# Nanobody mutants against a Rhodoferax metal-binding protein

The most distinctive residue of this site is a tryptophan: a broad aromatic surface on a target strand, with acidic residues close by in the sequence. Around it lie a helix face rich in small alanines and a loop containing a cysteine. The target is a metal-binding protein from Rhodoferax sp., and the binder is a nanobody (VHH). Structures and outcomes here are all computed: each effect is a structure prediction model's score for the interface, and no experiment has confirmed any of them.

Target sequence: MRFILLLALWLVVGSLGHTTETQDTPTISLYAPRQCQPCADWAAQLAAAGYMLDWQEKEPAALRKIERWLNVPSGYESLHIARVKGYFLAGPIPMPAIQRLITEKPSARGLVRAEGGTIHLVGHDGRVVATPWP

Starting nanobody, the first baseline: QVQLQESGGGLVQAGGSLRLSCAASGTIGSILQTGWYRQAPGKERELVAGINILGKLYYADSVKSRFTISRDNAKNTVYLQMNSLKPEDTAVYYCAALDIRKVPRYYWGQGTQVTVSS

A model of the two together, with the target as the first chain:
């Protein structure tokens, strides 16, 4: 819907008929080591939920650099990290949390998984928001 | 475990068409998605089109409406129909499959050259 306003520059879209063939399947860039069964398990969940994966194999040192580049807060280093729609996903984020993120589009850097399994937003100031994200 | 064989590349004039094929063989029962990547000289490899196990499609903005991905499950083959080719489409095109067996990774074909002359 957000880009419909840009496409609505076609103010006299009479009988044009909107094309519904546009595929709006989000791409998730997944940075993960070559041999990582938990990464593969999470990737399978993403694919089953309809996400297109761009898997990029990274050695652990490169993963640490990517975490720094994405501004993942200290203490949330993960076996894998992903990007979707401008957000980072640090670790195995559940599908409902990702779907909510893409739908609500909060002003945030991304999501982290705490050791207790709860999911939290990370604000642009680098703070982990204490209230869990669904 | 998974072997991918690309075919259909070649030299074509701008505005022309090519159809790439990617035949998969081996232990292919755990492939979750198949995609076409391309890599031009001096550039990073980019995903241009994909199809996942649910049949959902992806296209990069640079190829939307010109490229069509399809799948023939009986032949374990994924196709990329490339129409209205431009010189900037010149690249090595790679088929890739995401397999999640014991060694989760993309499996890659050898690549096929597509060259679009002006």
């Amino acid at each position: 819907m957000r880009f419909i306003l840009l496409l609505a520059l076609w103010l006299v879209v009479g009988s044009l008929g909107h094309t519904t063939e546009t595929q709006d399947t989000p791409t998730i860039s997944l940075y993960a080591p070559r041999q990582c069964q938990p990464c593969a398990d999470w990737a399978a969940q993403l694919a089953a939920a309809g996400y297109m994966l761009d898997w990029q194999e990274k050695e652990p040192a490169a993963l640490r650099k990517i975490e720094r580049w994405l501004n993942v807060p200290s203490g949330y280093e993960s076996l894998h990290i992903a990007r979707v729609k401008g957000y980072f996903l640090a670790g195995p984020i559940p599908m409902p949390a990702i779907q909510r993120l893409i739908t609500e589009k909060p002003s945030a850097r991304g999501l982290v998984r705490a050791e207790g399994g709860t999911i939290h937003l990370v604000g642009h100031d680098g703070r982990v928001v204490a209230t869990p994200w669904p | 475990q998974v072997q991918l064989q690309e075919s259909g590349g070649g030299l074509v004039q701008a505005g022309g068409s090519l159809r790439l094929s990617c035949a998969a063989s081996g232990t292919i029962g755990s492939i979750l998605q198949t995609g076409w990547y391309r890599q031009a000289p001096g550039k990073e490899r980019e995903l241009v089109a994909g199809i996942n196990i649910l049949g959902k499609l992806y296209y990069a903005d640079s190829v939307k409406s010109r490229f069509t991905i399809s799948r023939d499950n009986a032949k374990n083959t994924v196709y990329l129909q490339m129409n209205s080719l431009k010189p900037e489409d010149t690249a090595v095109y790679y088929c890739a499959a995401l397999d999640i067996r014991k060694v989760p990774r993309y499996y890659w074909g050898q690549g096929t050259q597509v060259t679009v002359s002006s």

Residues are numbered sequentially along each chain, not by an antibody scheme. The tryptophan is the target's W55. In the starting model, the binder's L98, P104 and Y106, all in CDR3, packed against it. CDR1 contributed Q33, whose side chain hydrogen-bonded to the backbone of the target's L53, and L32, which lay against A47 on the helix. CDR2 ran along the target's T25, T27 and M52.

## G50D and L54M

The mutant with G50D and L54M, both in CDR2, was less likely to bind, by the model, and the baseline stayed as it was. Before the change, the binder's G50 made only slight contact with the target's M52, while L54 packed against A48. The model found no trustworthy placement for the mutant, so its new contacts cannot be read. One possible reason is that D50 put a charge beside the nonpolar M52. L54M swapped one nonpolar side chain for another, but its share was not isolated.

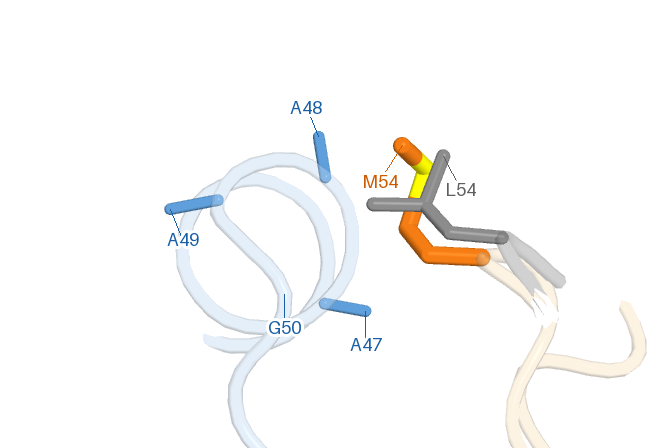
Close-up of L54M, with the old side chain in gray, the new one in orange and the target's A47, A48, A49 and G50 in blue. Dashes in these pictures mark polar contacts in a single prediction; some don't hold up in repeat predictions, and the text doesn't count them.

## L32V and K56R

With L32V in CDR1 and K56R in CDR2, predicted binding was improved, and this mutant became the baseline. V32 still packed against the target's A47 despite being smaller. K56 had only brushed the target's T25, G50 and M52, whereas R56 packed firmly on T25 and G50. Nearby, the side chain of the binder's N52 gained a hydrogen bond to the backbone of G50. Contacts from Y37 to D54 and from L98 to W55 were lost. Arginine's larger side chain may have covered this loop better, though the two mutations were not separated.

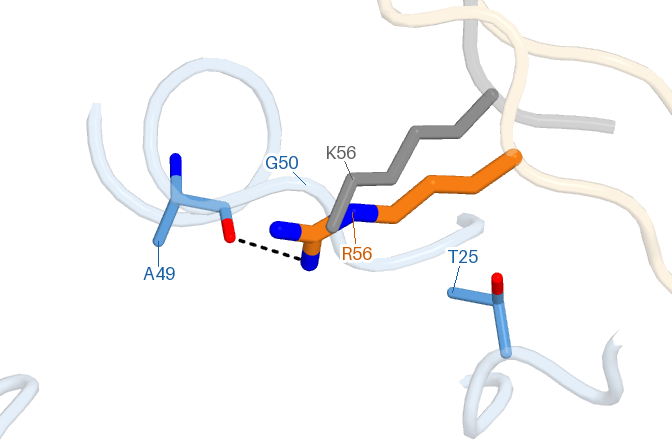
Close-up of K56R beside the target's T25, A49 and G50.

## Q33W and L57R

The mutant combining Q33W in CDR1 with L57R in CDR2 was strongly disfavored by the calculation, so the baseline was kept. Q33 had packed on the target's M52 and L53 and hydrogen-bonded to the backbone of L53. L57 had used its own backbone to hydrogen-bond with T25. No reliable pose emerged for the mutant, so the fate of these contacts is unknown. Tryptophan is much bulkier than glutamine and may not have fitted at position 33, but L57R could equally have contributed.

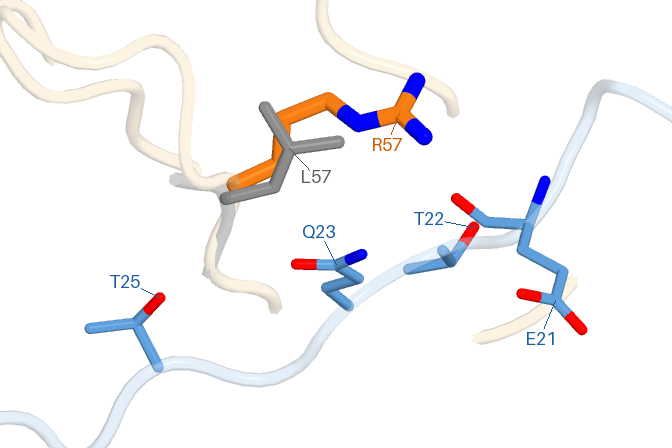
Close-up of L57R, with the variant laid onto the earlier design's pose, near the target's E21, T22, Q23 and T25.

## Y58K and I100L

Y58K in CDR2 and I100L in CDR3 together came out far ahead in the prediction, and both were carried into the new baseline. Y58 had packed on the target's T27 and M52; K58 kept only M52. L100 rested on the same two helix alanines, A43 and A44, as I100 had. The binder's L54 also gained packing on G50. These modest contact changes do not account for so large an effect. A positive charge at position 58 may suit a surface that includes the acidic D24, although no salt bridge appeared in this pose.

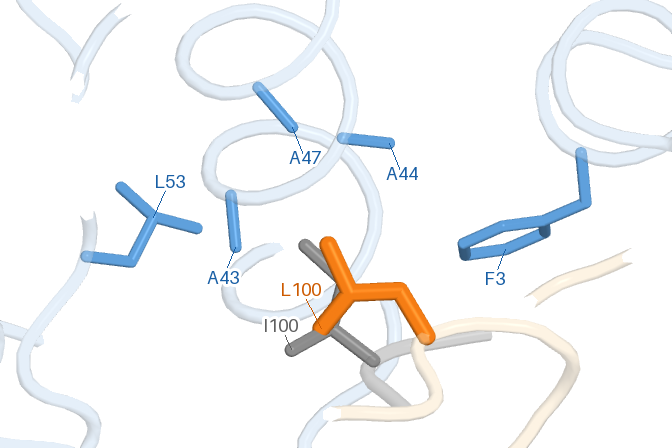
Close-up of I100L, with the old binder laid onto the new pose, near the target's F3, A43, A44, A47 and L53.

## G29W and L100T

The mutant with G29W in CDR1 and L100T in CDR3 was computed to be highly unfavorable, and the baseline did not change. Neither G29 nor W29 had a steady contact with the target. At position 100, leucine had packed on the target's A43 and A44, and threonine kept only A43. Threonine is smaller and more polar, which probably suits this alanine-lined surface less well. An indirect effect of W29 cannot be excluded.

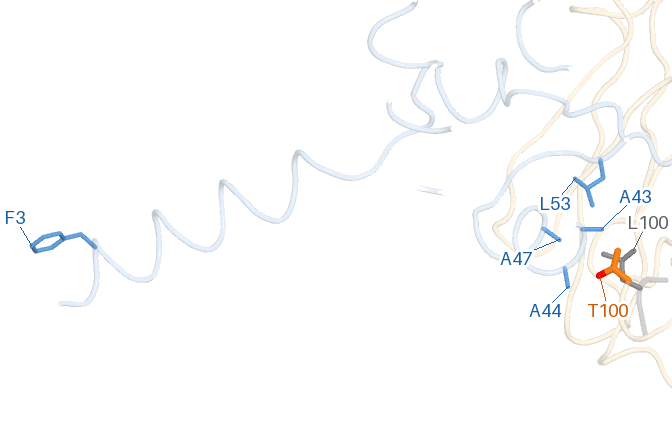
Close-up of L100T beside the target's F3, A43, A44, A47 and L53.

## N52D and Y59E

N52D and Y59E, both in CDR2, made a mutant far less likely to bind, by the model; the baseline stood. N52 had packed on the target's M52 and hydrogen-bonded through its side chain to the backbone of G50. D52 only grazed both residues. Y59 had no steady contact, and E59 barely reached Q23. The whole pose moved, and the binder's L54 and L100 lost their packing on G50 and A44. Two added negative charges probably sat poorly near a target surface that already carries D24 and D54.

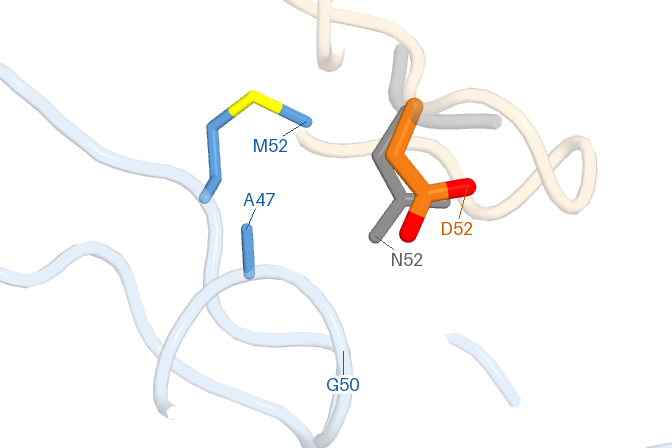
Close-up of N52D, with the old binder laid onto the new pose, near the target's A47, G50 and M52.

## Q33N and R101S

For Q33N in CDR1 with R101S in CDR3, predicted binding was essentially unchanged, and the baseline was retained. N33 still packed on the target's M52 and kept the side-chain hydrogen bond to the backbone of L53, but it no longer packed on L53 itself. Position 101 had no steady contact before or after. The hydrogen bond from L57's backbone to T25 disappeared without a visible penalty. Asparagine carries the same amide group as glutamine, which may be why the shorter side chain was tolerated.

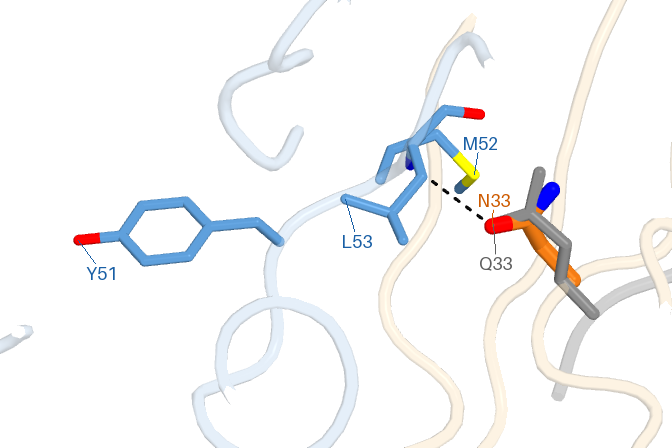
Close-up of Q33N beside the target's Y51, M52 and L53.

## L98F and R101K

The pair L98F and R101K, both in CDR3, came out level with the baseline in the prediction and was not carried forward. F98 packed on the target's L53 and W55, just as L98 had. K101 added no more than a light touch on A40. Leucine and phenylalanine are both large and nonpolar, which plausibly made them interchangeable against W55.

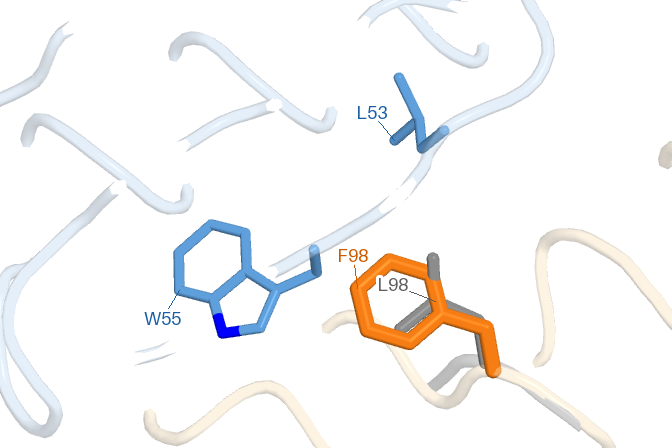
Close-up of L98F beside the target's L53 and W55.

## V32G and V103F

V32G in CDR1 and V103F in CDR3 gave a mutant favored by the calculation, and it became the baseline. G32 gave up the packing on the target's A47. V103 had lain against R34, while F103 packed across Q35, C36 and Q37. The pose shifted, and other contacts were exchanged: N52 gained a hydrogen bond to the backbone of Y51, I53 took up packing on A47, and L100 moved from A43 and A44 to L53. Phenylalanine's larger surface probably helped to cover the loop, although the trial did not separate it from V32G.

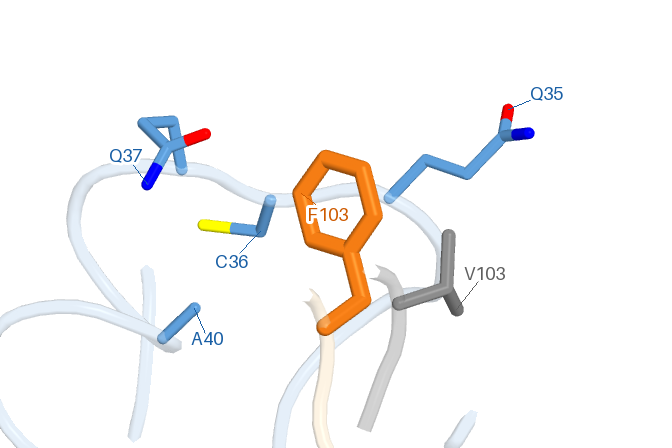
Close-up of V103F, with the old binder laid onto the new pose, near the target's Q35, C36, Q37 and A40.

## L54F and F103V

With L54F in CDR2 and F103V in CDR3, predicted binding was greatly reduced, leaving the baseline in place. F54 packed on the target's A48 as well as G50, so it gained contact locally. V103 lost Q35, C36 and Q37 and packed on A40 instead. The pose shifted again, and N52's bond to the backbone of Y51, I53's packing on A47 and K58's contact with D24 were all lost. Valine is probably too small to cover the cysteine loop, but F54 may share the blame.

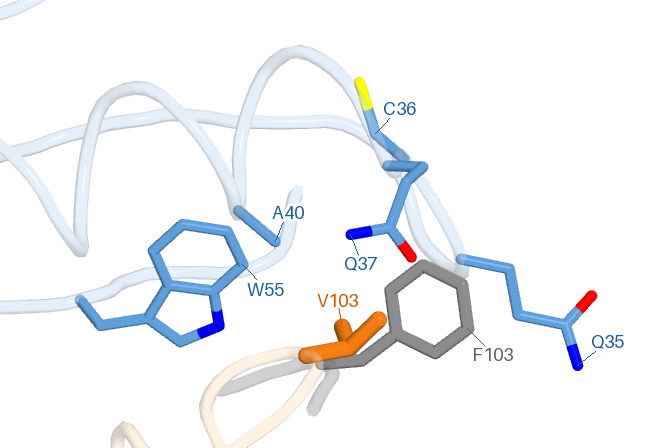
Close-up of F103V beside the target's Q35, C36, Q37, A40 and W55.

## F103W and P104S

The CDR3 mutant with F103W and P104S fell far behind in the prediction, and the baseline remained. W103 packed only on the target's Q37, whereas F103 had also covered Q35 and C36. S104 kept A40 but lost W55. The pose moved; L98 gained L53 and L100 gained A44, but N52 lost its bond to the backbone of Y51. Serine, small and polar, probably makes a poorer partner for W55 than proline does. The cost of W103 alone is unknown.

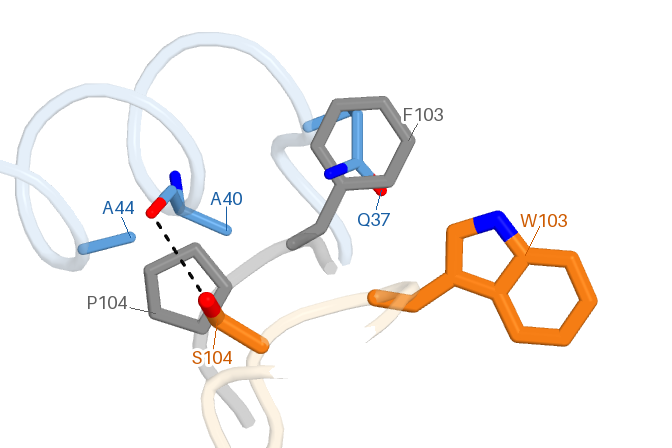
Close-up of F103W and P104S, with the old binder laid onto the new pose, near the target's Q37, A40 and A44.

## I51V and R56K

I51V and R56K, both in CDR2, left the prediction about where it was, and neither entered the baseline. V51 touched the target's M52 as faintly as I51 had, and K56 packed on T25 and G50 just like R56. N52 lost its packing on M52 and its bond to the backbone of Y51, with no clear cost. Both mutations were conservative, and the positive charge at position 56 was preserved, which may explain the even result.

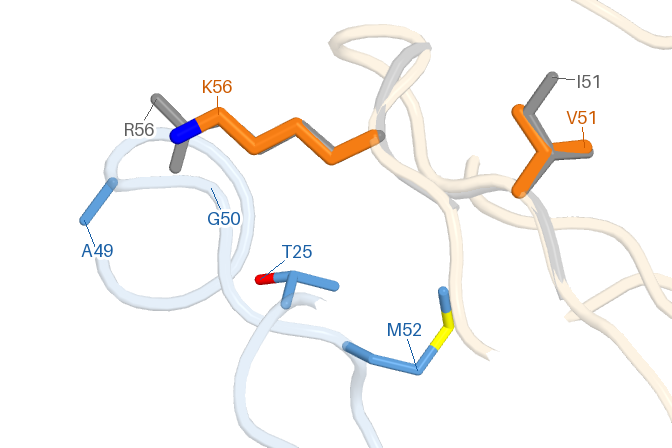
Close-up of R56K and I51V beside the target's T25, A49, G50 and M52.

## N52S and Y106K

The mutant joining N52S in CDR2 to Y106K in CDR3 was computed to be unfavorable, so the baseline held. N52 had hydrogen-bonded to the backbone of the target's G50 and Y51 and packed on M52; S52 only skimmed all three. K106 formed a salt bridge with D54 and kept the hydrogen bond to the backbone of W55, but lost the packing on W55. Serine is shorter than asparagine and probably could not reach as well. The new salt bridge did not make up the difference.

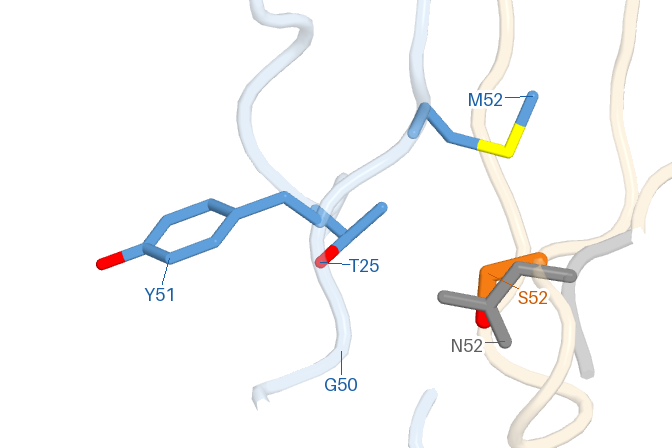
Close-up of N52S beside the target's T25, G50, Y51 and M52.

## Y59K and Y106D

Y59K in CDR2 and Y106D in CDR3 together came out behind in the prediction, and the baseline was unchanged. K59 only brushed the target's D24, where Y59 had no steady contact. D106 lost both the packing on W55 and the hydrogen bond to its backbone, leaving a faint touch. Aspartate has no aromatic ring to set against W55, a likely part of the loss, though Y59K was not tested apart.

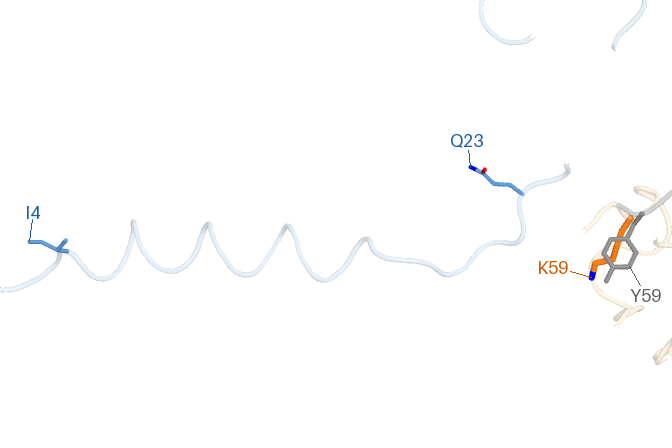
Close-up of Y59K beside the target's I4 and Q23.

## Q33F and L98D

The mutant carrying Q33F in CDR1 and L98D in CDR3 was much less likely to bind, by the model, and did not replace the baseline. Q33 had packed on the target's M52 and L53 and bonded to the backbone of L53, while L98 had packed on W55. The mutant had no dependable pose, so its contacts remain unknown. A charged aspartate in place of leucine against W55 is a plausible cause, but F33 also lacked the amide of Q33.

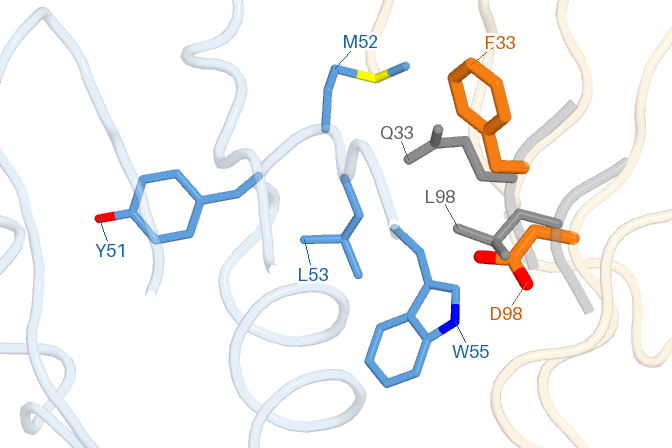
Close-up of Q33F and L98D, with the variant laid onto the earlier design's pose, near the target's Y51, M52, L53 and W55.

## The final design

The best design overall was the V32G and V103F mutant. Relative to the start it carried L32G, K56R, Y58K, I100L and V103F, and it was predicted to be a far better binder. In its model, K58 formed a salt bridge with the target's D24.

Final sequence: QVQLQESGGGLVQAGGSLRLSCAASGTIGSIGQTGWYRQAPGKERELVAGINILGRLKYADSVKSRFTISRDNAKNTVYLQMNSLKPEDTAVYYCAALDLRKFPRYYWGQGTQVTVSS

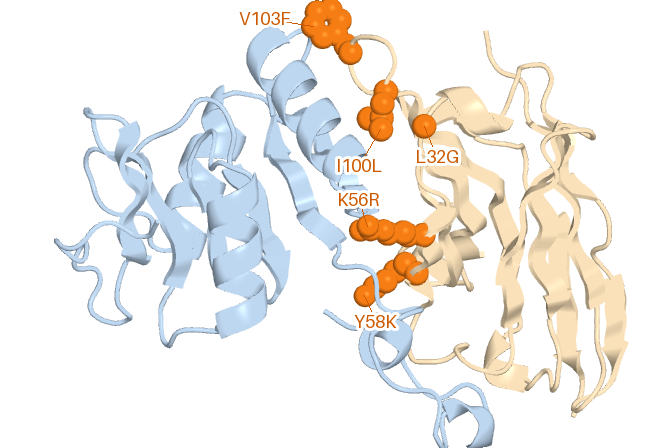
The whole final complex, with the target in pale blue, the binder in pale orange and the side chains that differ from the start as orange spheres.

## What this target wants from a binder

Around W55, the predictions favor a nonpolar and aromatic CDR3. Position 98 accepted leucine or phenylalanine. Proline at 104 and tyrosine at 106 were the best seen, though their replacements always came with a second mutation. At 103, phenylalanine was favored over valine and tryptophan for covering the cysteine loop, with the same caution. Leucine served best at 100.

Along the strand edge, the predictions favor an amide at positions 33 and 52. Glutamine and asparagine both worked at 33, whereas aromatic replacements appeared only in failing pairs. At 52, asparagine outdid aspartate and serine, again in paired tests. Position 56 suited arginine or lysine, and lysine at 58 arrived with a large predicted gain. Position 32 seemed undemanding.

The clearest thing to avoid is added negative charge: every mutant that introduced an acid, whether at 50, 52, 59, 98 or 106, was predicted to be worse. Positive charge was no cure-all either, since lysine at 106 gained a salt bridge in a mutant that still lost ground.